# Side-chain swaps in a minibinder against a VapC family toxin

The target is a type II toxin-antitoxin system VapC family toxin from Candidatus Woesearchaeota.

Target sequence: MRYFFDTYALVEIAEGSLSYEKYLESDAVTLKDNLAELYYFLLKKYDDKTADFFLDKFSKIAVELPITFIAKAMIFKHNHTKTRFSYIDCLGYIYSLENKRIFLTGDRAFEGMENVELVR

Starting minibinder sequence: MSSREEQEHFQAAAAFLQVLAEDPSVEISDEIIEAAVEEARRRGSRRGKEFSREEWKEIVLEVLQ

This is the structural model for those sequences.
Amino acid sequence: MRYFFDTYALVEIAEGSLSYEKYLESDAVTLKDNLAELYYFLLKKYDDKTADFFLDKFSKIAVELPITFIAKAMIFKHNHTKTRFSYIDCLGYIYSLENKRIFLTGDRAFEGMENVELVR
Amino acid sequence: MSSREEQEHFQAAAAFLQVLAEDPSVEISDEIIEAAVEEARRRGSRRGKEFSREEWKEIVLEVLQ
């Protein structure tokens, strides 16, 4: 199975969530934007050494967001204003759809949406 | 993620964060995580098994002493 790890998934994996252990074996990617969110989370909760360590470890799966996906993602956000998805959520979700990757998240805002695997 | 080695690094690192939560004086480093993975391999090749979170924590604590 090919996945996209959103920030929620990255945090759960870093903290060793049992429900996320099976995804360690997966073909996964993420965006640099998601890594920025992860870094800030780890910096606040732990320290800069911890944030540096996991940024380095996840850098291997970081991919570039093609410019052409920006418009699609922002149109998606515009059409879903009620859910208040962040810009980064929309970028990752559209990247996942366009690249035939399952969007892995624990955010209930995505429940019932196409191409989402919701894991808490 | 891809290789078994990378998976072991993540498992050791996650266990380290549990140790850090209990003892803020420790700092994660590549050296400590690599030592924990090497110790796990030494134990695992003899037993042929995956380690639990608690077992990884014990390995990390041993490496830190």
């Amino acid at each position: 199975m090919r996945y996209f790890f959103d920030t929620y998934a990255l945090v759960e994996i870093a903290e060793g969530s049992l429900s996320y252990e099976k995804y360690l074996e997966s073909d996964a990617v993420t965006l640099k934007d998601n890594l920025a969110e992860l870094y800030y989370f780890l910096l606040k909760k732990y320290d800069d050494k911890t944030a540096d360590f996991f940024l380095d470890k996840f850098s291997k799966i970081a991919v570039e967001l093609p410019i052409t996906f920006i418009a699609k993602a922002m149109i998606f956000k515009h059409n879903h204003t009620k859910t208040r998805f962040s810009y980064i959520d929309c970028l990752g979700y559209i990247y996942s759809l366009e690249n035939k990757r399952i969007f892995l998240t624990g955010d209930r805002a995505f429940e019932g949406m196409e191409n989402v695997e919701l894991v808490r | 993620m891809s290789s078994r080695e990378e998976q072991e690094h993540f498992q050791a690192a996650a266990a380290f964060l549990q140790v850090l939560a209990e003892d803020p004086s420790v700092e994660i480093s590549d050296e400590i995580i690599e030592a924990a993975v090497e110790e796990a391999r030494r134990r695992g090749s003899r037993r042929g098994k995956e380690f639990s979170r608690e077992e990884w924590k014990e390995i990390v604590l041993e490496v830190l002493q």

All structures and outcomes here are computed rather than measured, so treat them as likely but unverified predictions.

## The helical face around target Phe53 and Phe54

What happens when I28M places methionine in the loop between the binder's first two helices?

Result: The swap is computed to be neutral, and the starting design remains the running best. Binder Ile28 rests against target Lys49 and Phe53. Methionine keeps these partners and also reaches target Thr50, so a longer, flexible hydrophobic chain seems to fit without offering any advantage.

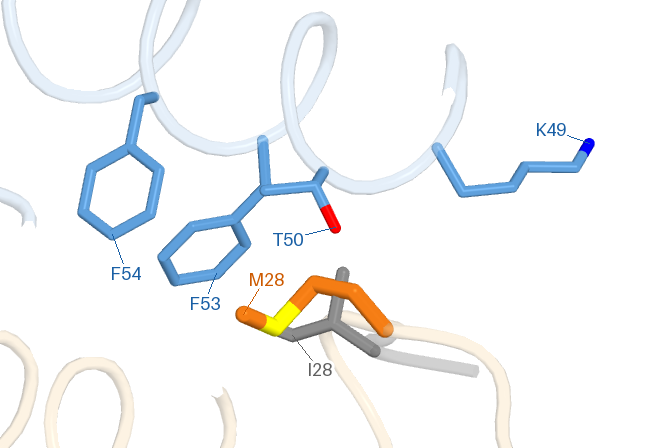
I28M beside target Lys49, Thr50 and Phe53, with the old side chain in gray, the new one in orange and target residues in blue. Here and below, any dashes link polar atoms that lie close in one sampled model; the discussion ignores those that don't recur across predictions.

How does L17I, in the binder's first helix, compare with the running best?

Result: It is computed to be unfavorable. Binder Leu17 touches target Glu15, Tyr46 and Phe54, whereas isoleucine trades Glu15 for Thr50. Isoleucine branches closer to the backbone, which may suit both the helix and this surface less well. A new salt bridge from binder Glu27 to target Lys49 does not compensate.

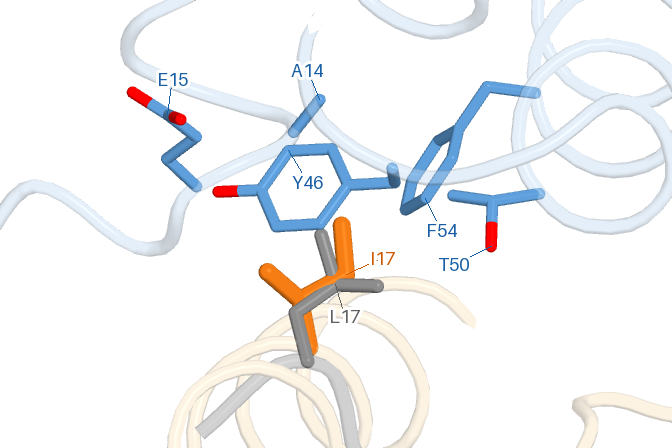
L17I with target Glu15, Tyr46, Thr50 and Phe54.

What does A13P do, a turn earlier in the same helix?

Result: Proline is computed to be strongly unfavorable. Binder Ala13 lies against the rings of target Phe53 and Phe54, and the mutant cannot be placed reliably on the target. Proline lacks the backbone hydrogen bond donor that a helix uses, so it probably distorts this stretch.

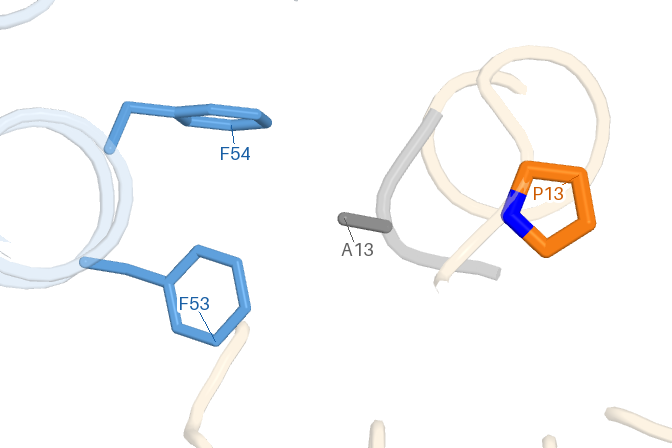
A13P laid onto the earlier design's pose, near target Phe53 and Phe54.

## The target loop at Gly16

In the binder's third helix, what follows from R53Y?

Result: The computed outcome is essentially unchanged, and the swap is not kept. Binder Arg53 lies against target Gly16. Tyrosine preserves that contact and extends to target Leu18, which suggests that positive charge is not essential here.

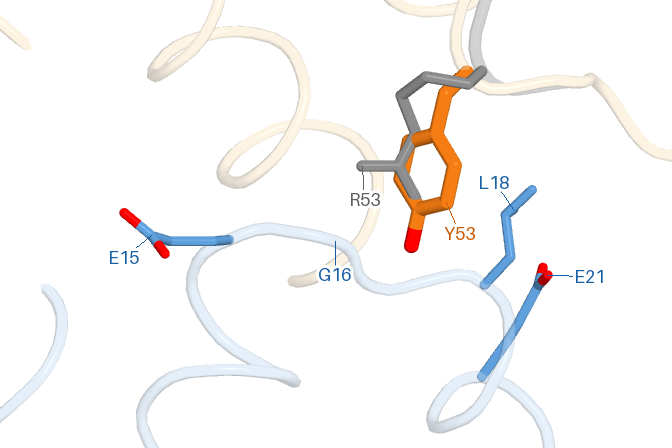
R53Y with target Glu15, Gly16, Leu18 and Glu21.

And what about R53N at the same position?

Result: This mutant is computed to be strongly unfavorable. The contact with target Gly16 can no longer be assessed, because the complex has no dependable arrangement. Arginine and tyrosine both offer reach and a broad, flat end, so asparagine may simply be too short to cover the glycine.

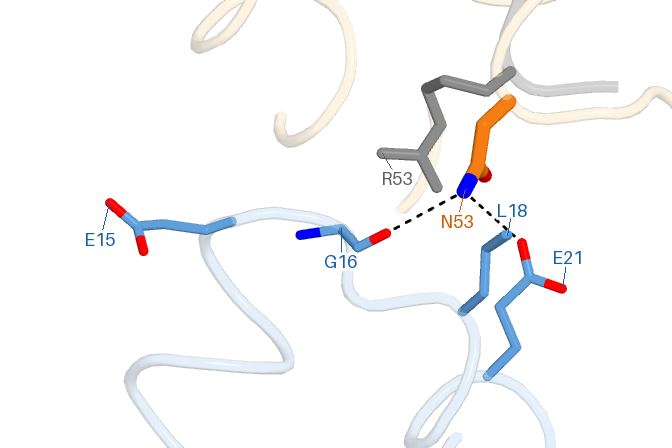
R53N beside target Gly16 and Leu18.

## The binder's N-terminus and the interface rim

How does the binder respond to M1R at its N-terminus?

Result: The swap is computed to be unfavorable by a large margin. Binder Met1 nestles among target Phe5, Leu24 and Phe58, while the arginine mutant has no trustworthy placement. A likely cause is the cost of bringing a charged group into such oily surroundings.

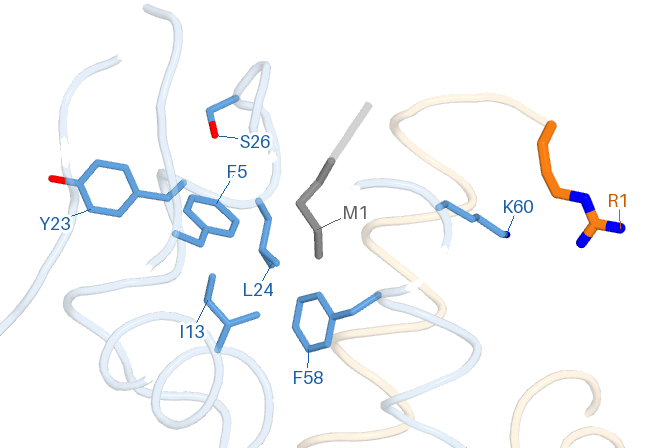
M1R laid onto the earlier design's pose, near target Phe5, Leu24 and Phe58.

What is the effect of R47P, which puts proline in the binder's second helix?

Result: It is computed to make little difference, so the running best stands. Neither arginine nor proline keeps a steady contact with the target. The contrast with A13P suggests that the cost of proline depends on whether the affected stretch supports the interface.

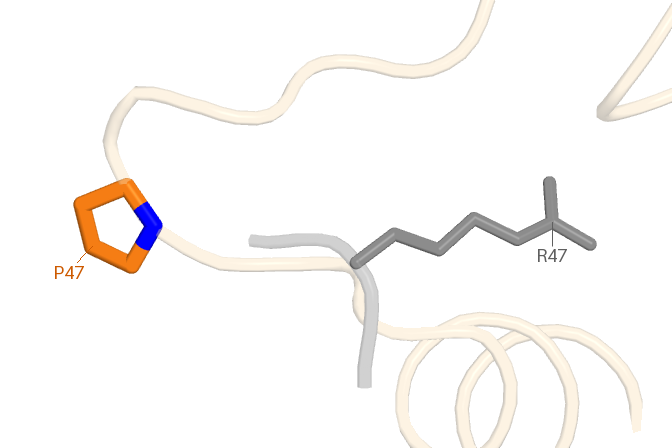
R47P with the old binder laid onto the new pose and no target residue close enough to draw.

Back in the first helix, how does L20N fare?

Result: Asparagine is computed to be highly unfavorable. Binder Leu20 leans on target Tyr46, and after the swap the binder's position becomes uncertain. A polar amide is probably a poor substitute for hydrocarbon against this ring, and asparagine is also a weaker helix former.

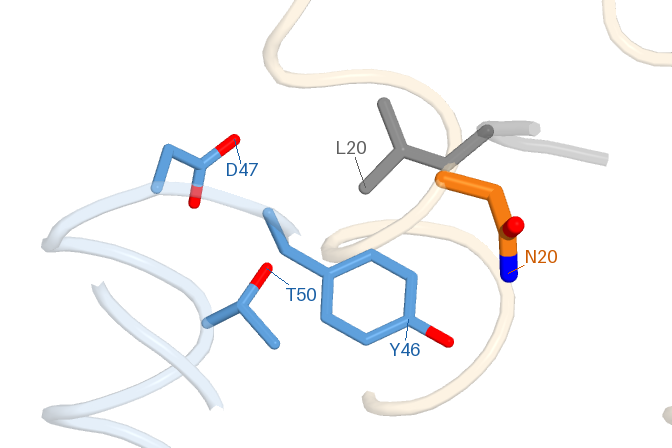
L20N laid onto the earlier design's pose, near target Tyr46, Asp47 and Thr50.

What comes of D30E, which lengthens an acidic side chain in the binder's second helix?

Result: The change is computed to be unfavorable. Binder Asp30 only grazes target Phe53 and Lys57, and the glutamate mutant yields no reliable complex. The charge is the same, and these faint contacts do not explain the loss.

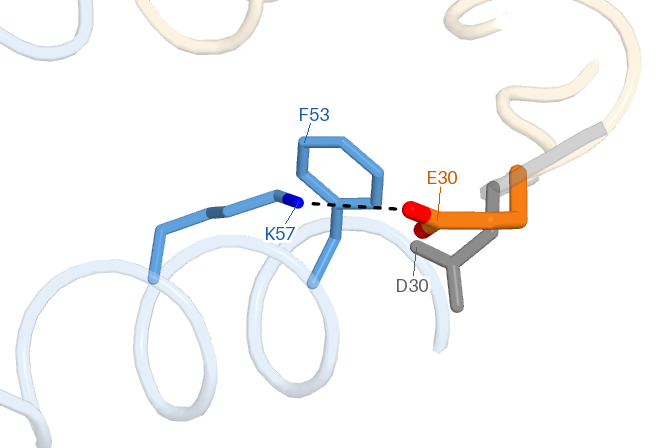
D30E with target Phe53 and Lys57.

What if M1L puts leucine at the N-terminus?

Result: This swap is computed to be unfavorable, though less so than M1R. Binder Leu1 retains target Leu24 but loses Phe5 and Phe58, while elsewhere binder Asp30 gains a salt bridge to target Lys57. In this design the position seems to reward methionine's reach as well as its hydrophobicity.

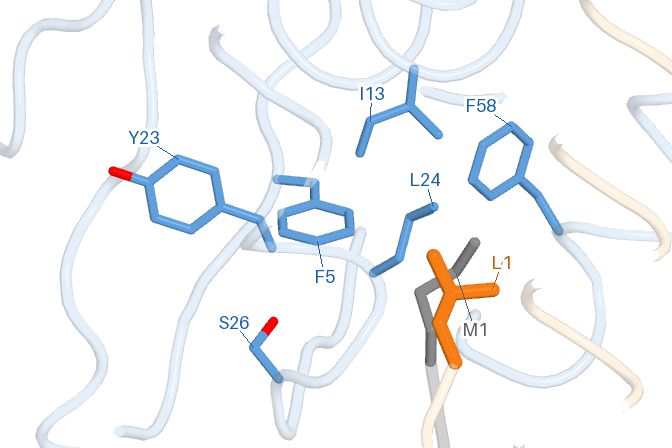
M1L with target Phe5, Leu24 and Phe58.

## The target's phenylalanine cluster

What happens when F10L replaces an aromatic ring in the binder's first helix with leucine?

Result: The mutant is computed to be favorable and becomes the running best, so F10L is carried forward. Binder Phe10 touches target Ile13, Leu24, Phe54, Lys57 and Phe58, whereas Leu10 touches only Phe54. The contacts alone do not explain the gain. Perhaps the ring crowds the interface, and a smaller side chain lets the helix settle more comfortably.

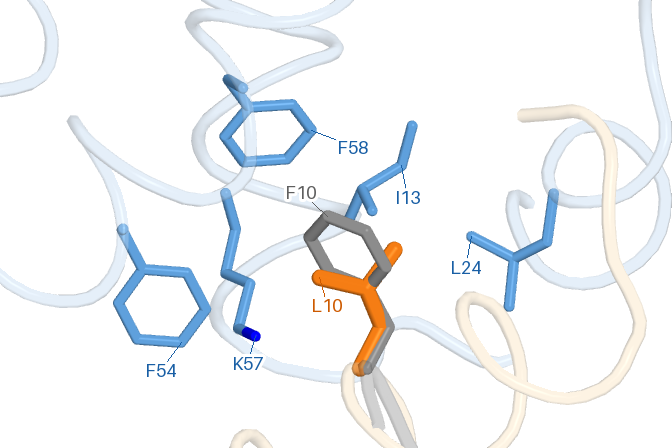
F10L among target Ile13, Leu24, Phe54, Lys57 and Phe58.

With F10L in place, how does I33L in the second helix perform?

Result: It is computed to be strongly unfavorable. Binder Ile33 presses against target Phe53, but the leucine mutant cannot be positioned with confidence. The two side chains have the same size and similar hydrophobicity, so the location of the branch probably matters beside this ring.

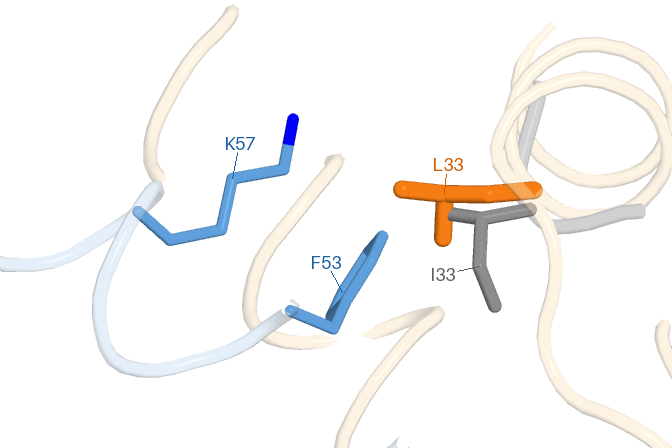
I33L beside target Phe53 and Lys57.

In the binder's loop, what does I28V do by removing a single carbon?

Result: Valine is computed to be very unfavorable. Binder Ile28 spans target Lys49 and Phe53, and the mutant's placement is too uncertain to read contacts from. Since the longer methionine is tolerated in the starting design, insufficient reach is a plausible cause.

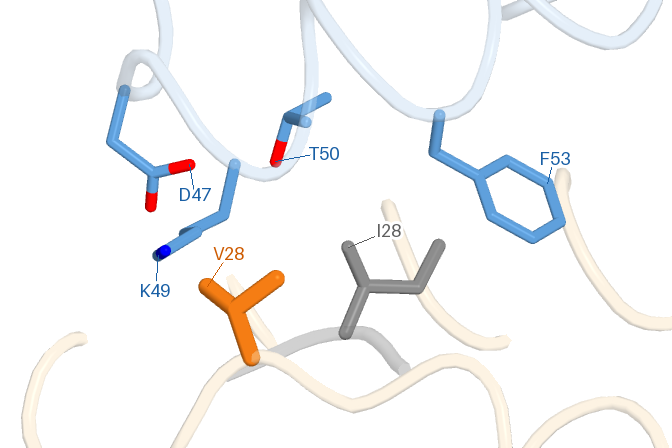
I28V laid onto the earlier design's pose, near target Lys49, Thr50 and Phe53.

## The edge at target Leu24 and Glu25

What does Q7K change, near the beginning of the binder's first helix?

Result: The swap is computed to be strongly favorable, and it joins F10L in the running best. Binder Gln7 lies along target Leu24 and Glu25. Lysine keeps both contacts and adds a salt bridge to Glu25, the likely source of the gain: its hydrocarbon stem suits the leucine while its charged tip meets the acid. Elsewhere, binder Ile28 gains target Thr50, binder Met1 leaves target Leu24, and binder Leu10 leaves target Phe54.

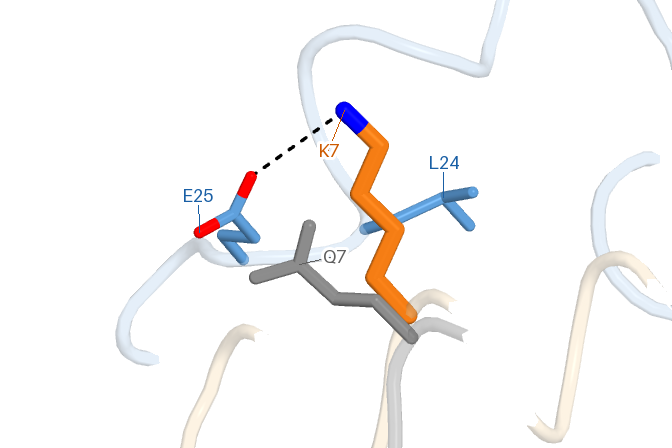
Q7K with target Leu24 and Glu25.

How does S2G, in the binder's N-terminal loop, compare?

Result: The effect is computed to be neutral, and serine stays. Binder Ser2 has no lasting contact with the target, and glycine merely brushes target Leu24, Glu25 and Ser26. Binder Asp30 also comes near the like-charged target Asp56, with no evident net cost.

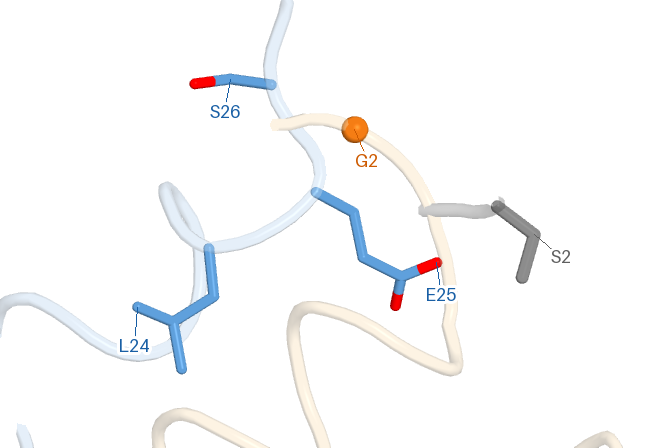
S2G with the old binder laid onto the new pose, near target Leu24, Glu25 and Ser26.

## The stretch from target Lys45 to Phe53

What does I28V do now that the running best includes Q7K?

Result: Once again it is computed to be strongly unfavorable. Binder Val28 keeps target Lys49 and Phe53 but misses Thr50, which isoleucine now reaches, supporting the idea that length matters. The mutant falls behind despite gains elsewhere: binder Met1 touches target Leu24 and forms a backbone-to-backbone hydrogen bond with target Ser26, and binder Glu27 forms a salt bridge with target Lys49.

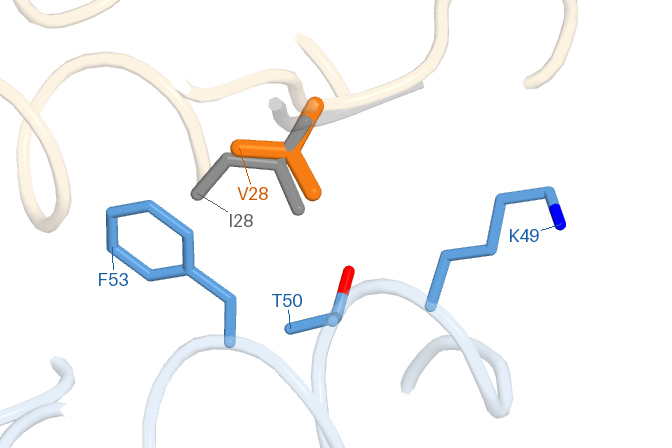
I28V beside target Lys49, Thr50 and Phe53.

What follows when A21R adds a long, charged side chain to the binder's first helix?

Result: The mutant is computed to be on a par with the running best and is not adopted. Binder Ala21 has no steady partner on the target, while arginine reaches target Lys45 and Tyr46. Binder Glu27 meanwhile loses its contact with target Lys49, so the changes may cancel.

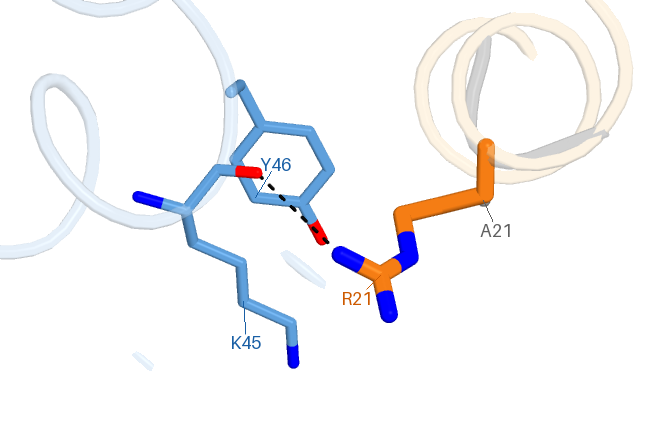
A21R with target Lys45 and Tyr46.

How does the binder's loop take I28Q?

Result: Glutamine is computed to be strongly unfavorable. It holds on to target Lys49 but gives up isoleucine's contacts with Thr50 and Phe53. Glutamine is about as long as methionine, so this position probably needs hydrophobicity as well as reach. The changes also spread: binder Leu17, Leu20 and Glu27 lose target Glu15, Tyr46 and Lys49 respectively, while binder Leu10 gains target Phe54 and binder Leu17 gains target Thr50.

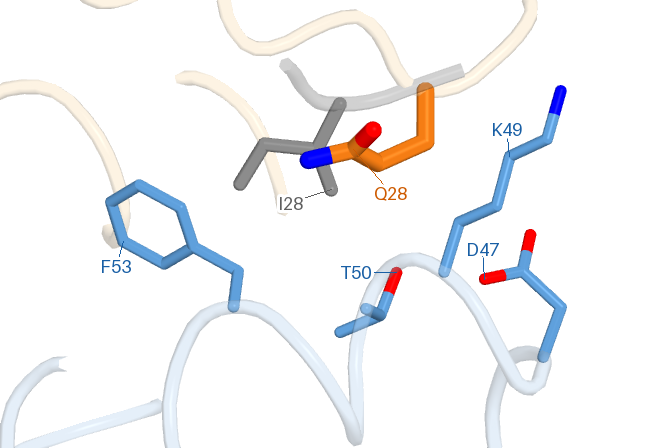
I28Q with target Asp47, Lys49, Thr50 and Phe53.

What is the effect of I33V in the binder's second helix?

Result: This swap is computed to be unfavorable. Valine touches target Phe53 as isoleucine does, but binder Ile28 loses target Lys49, binder Asp30 approaches the like-charged target Asp56, and binder Leu17 picks up target Thr50. Keeping isoleucine's branch point may explain why valine costs less than leucine, although the two are tested in different backgrounds.

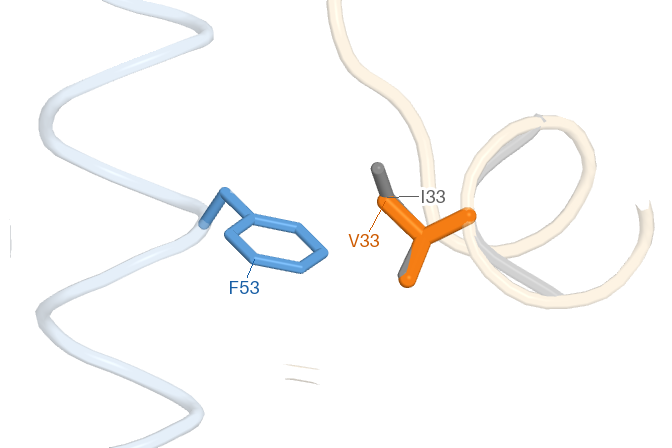
I33V beside target Phe53.

## The whole interface

The overall best design carries F10L and Q7K. It is computed to be far more favorable than the starting design, and its interface is predicted with confidence.

Final sequence: MSSREEKEHLQAAAAFLQVLAEDPSVEISDEIIEAAVEEARRRGSRRGKEFSREEWKEIVLEVLQ

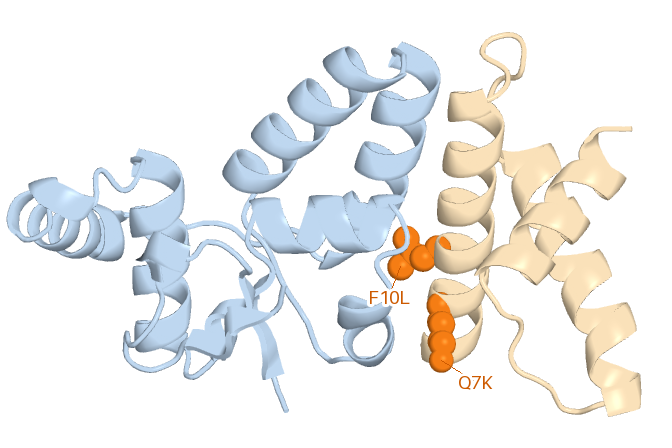
The final complex, with the target in pale blue, the binder in pale orange and the side chains changed by Q7K and F10L as orange spheres.

The predictions favor closely fitted hydrophobic side chains over the target's aromatic residues. In the binder's first helix, that means a small Ala13 against target Phe53 and Phe54, Leu17 against target Glu15, Tyr46 and Phe54, and Leu20 on target Tyr46. Binder position 28 needs a nonpolar chain long enough to span target Lys49, Thr50 and Phe53, with isoleucine or methionine serving. Binder position 33 prefers isoleucine against target Phe53.

Around this core, the predictions favor lysine at binder position 7, paired with target Glu25, and leucine over phenylalanine at binder position 10. Binder position 53 accepts a large side chain, arginine or tyrosine, near target Gly16 and Leu18. Methionine is preferred at binder position 1 in the starting design, although it is not among the final design's main contacts. Binder Ser3 and Glu27 touch target Glu25 and Lys49 respectively, but their preferences are untested.

The swaps to avoid in the binder, according to these predictions, are proline at 13, polar amides at 20, 28 or 53, arginine or leucine at 1, and valine at 28. Even the conservative-looking L17I, D30E, I33L and I33V are computed to be unfavorable. Added contacts alone do not ensure a better design, because this target appears to reward exact side-chain shape and a well-placed complementary charge.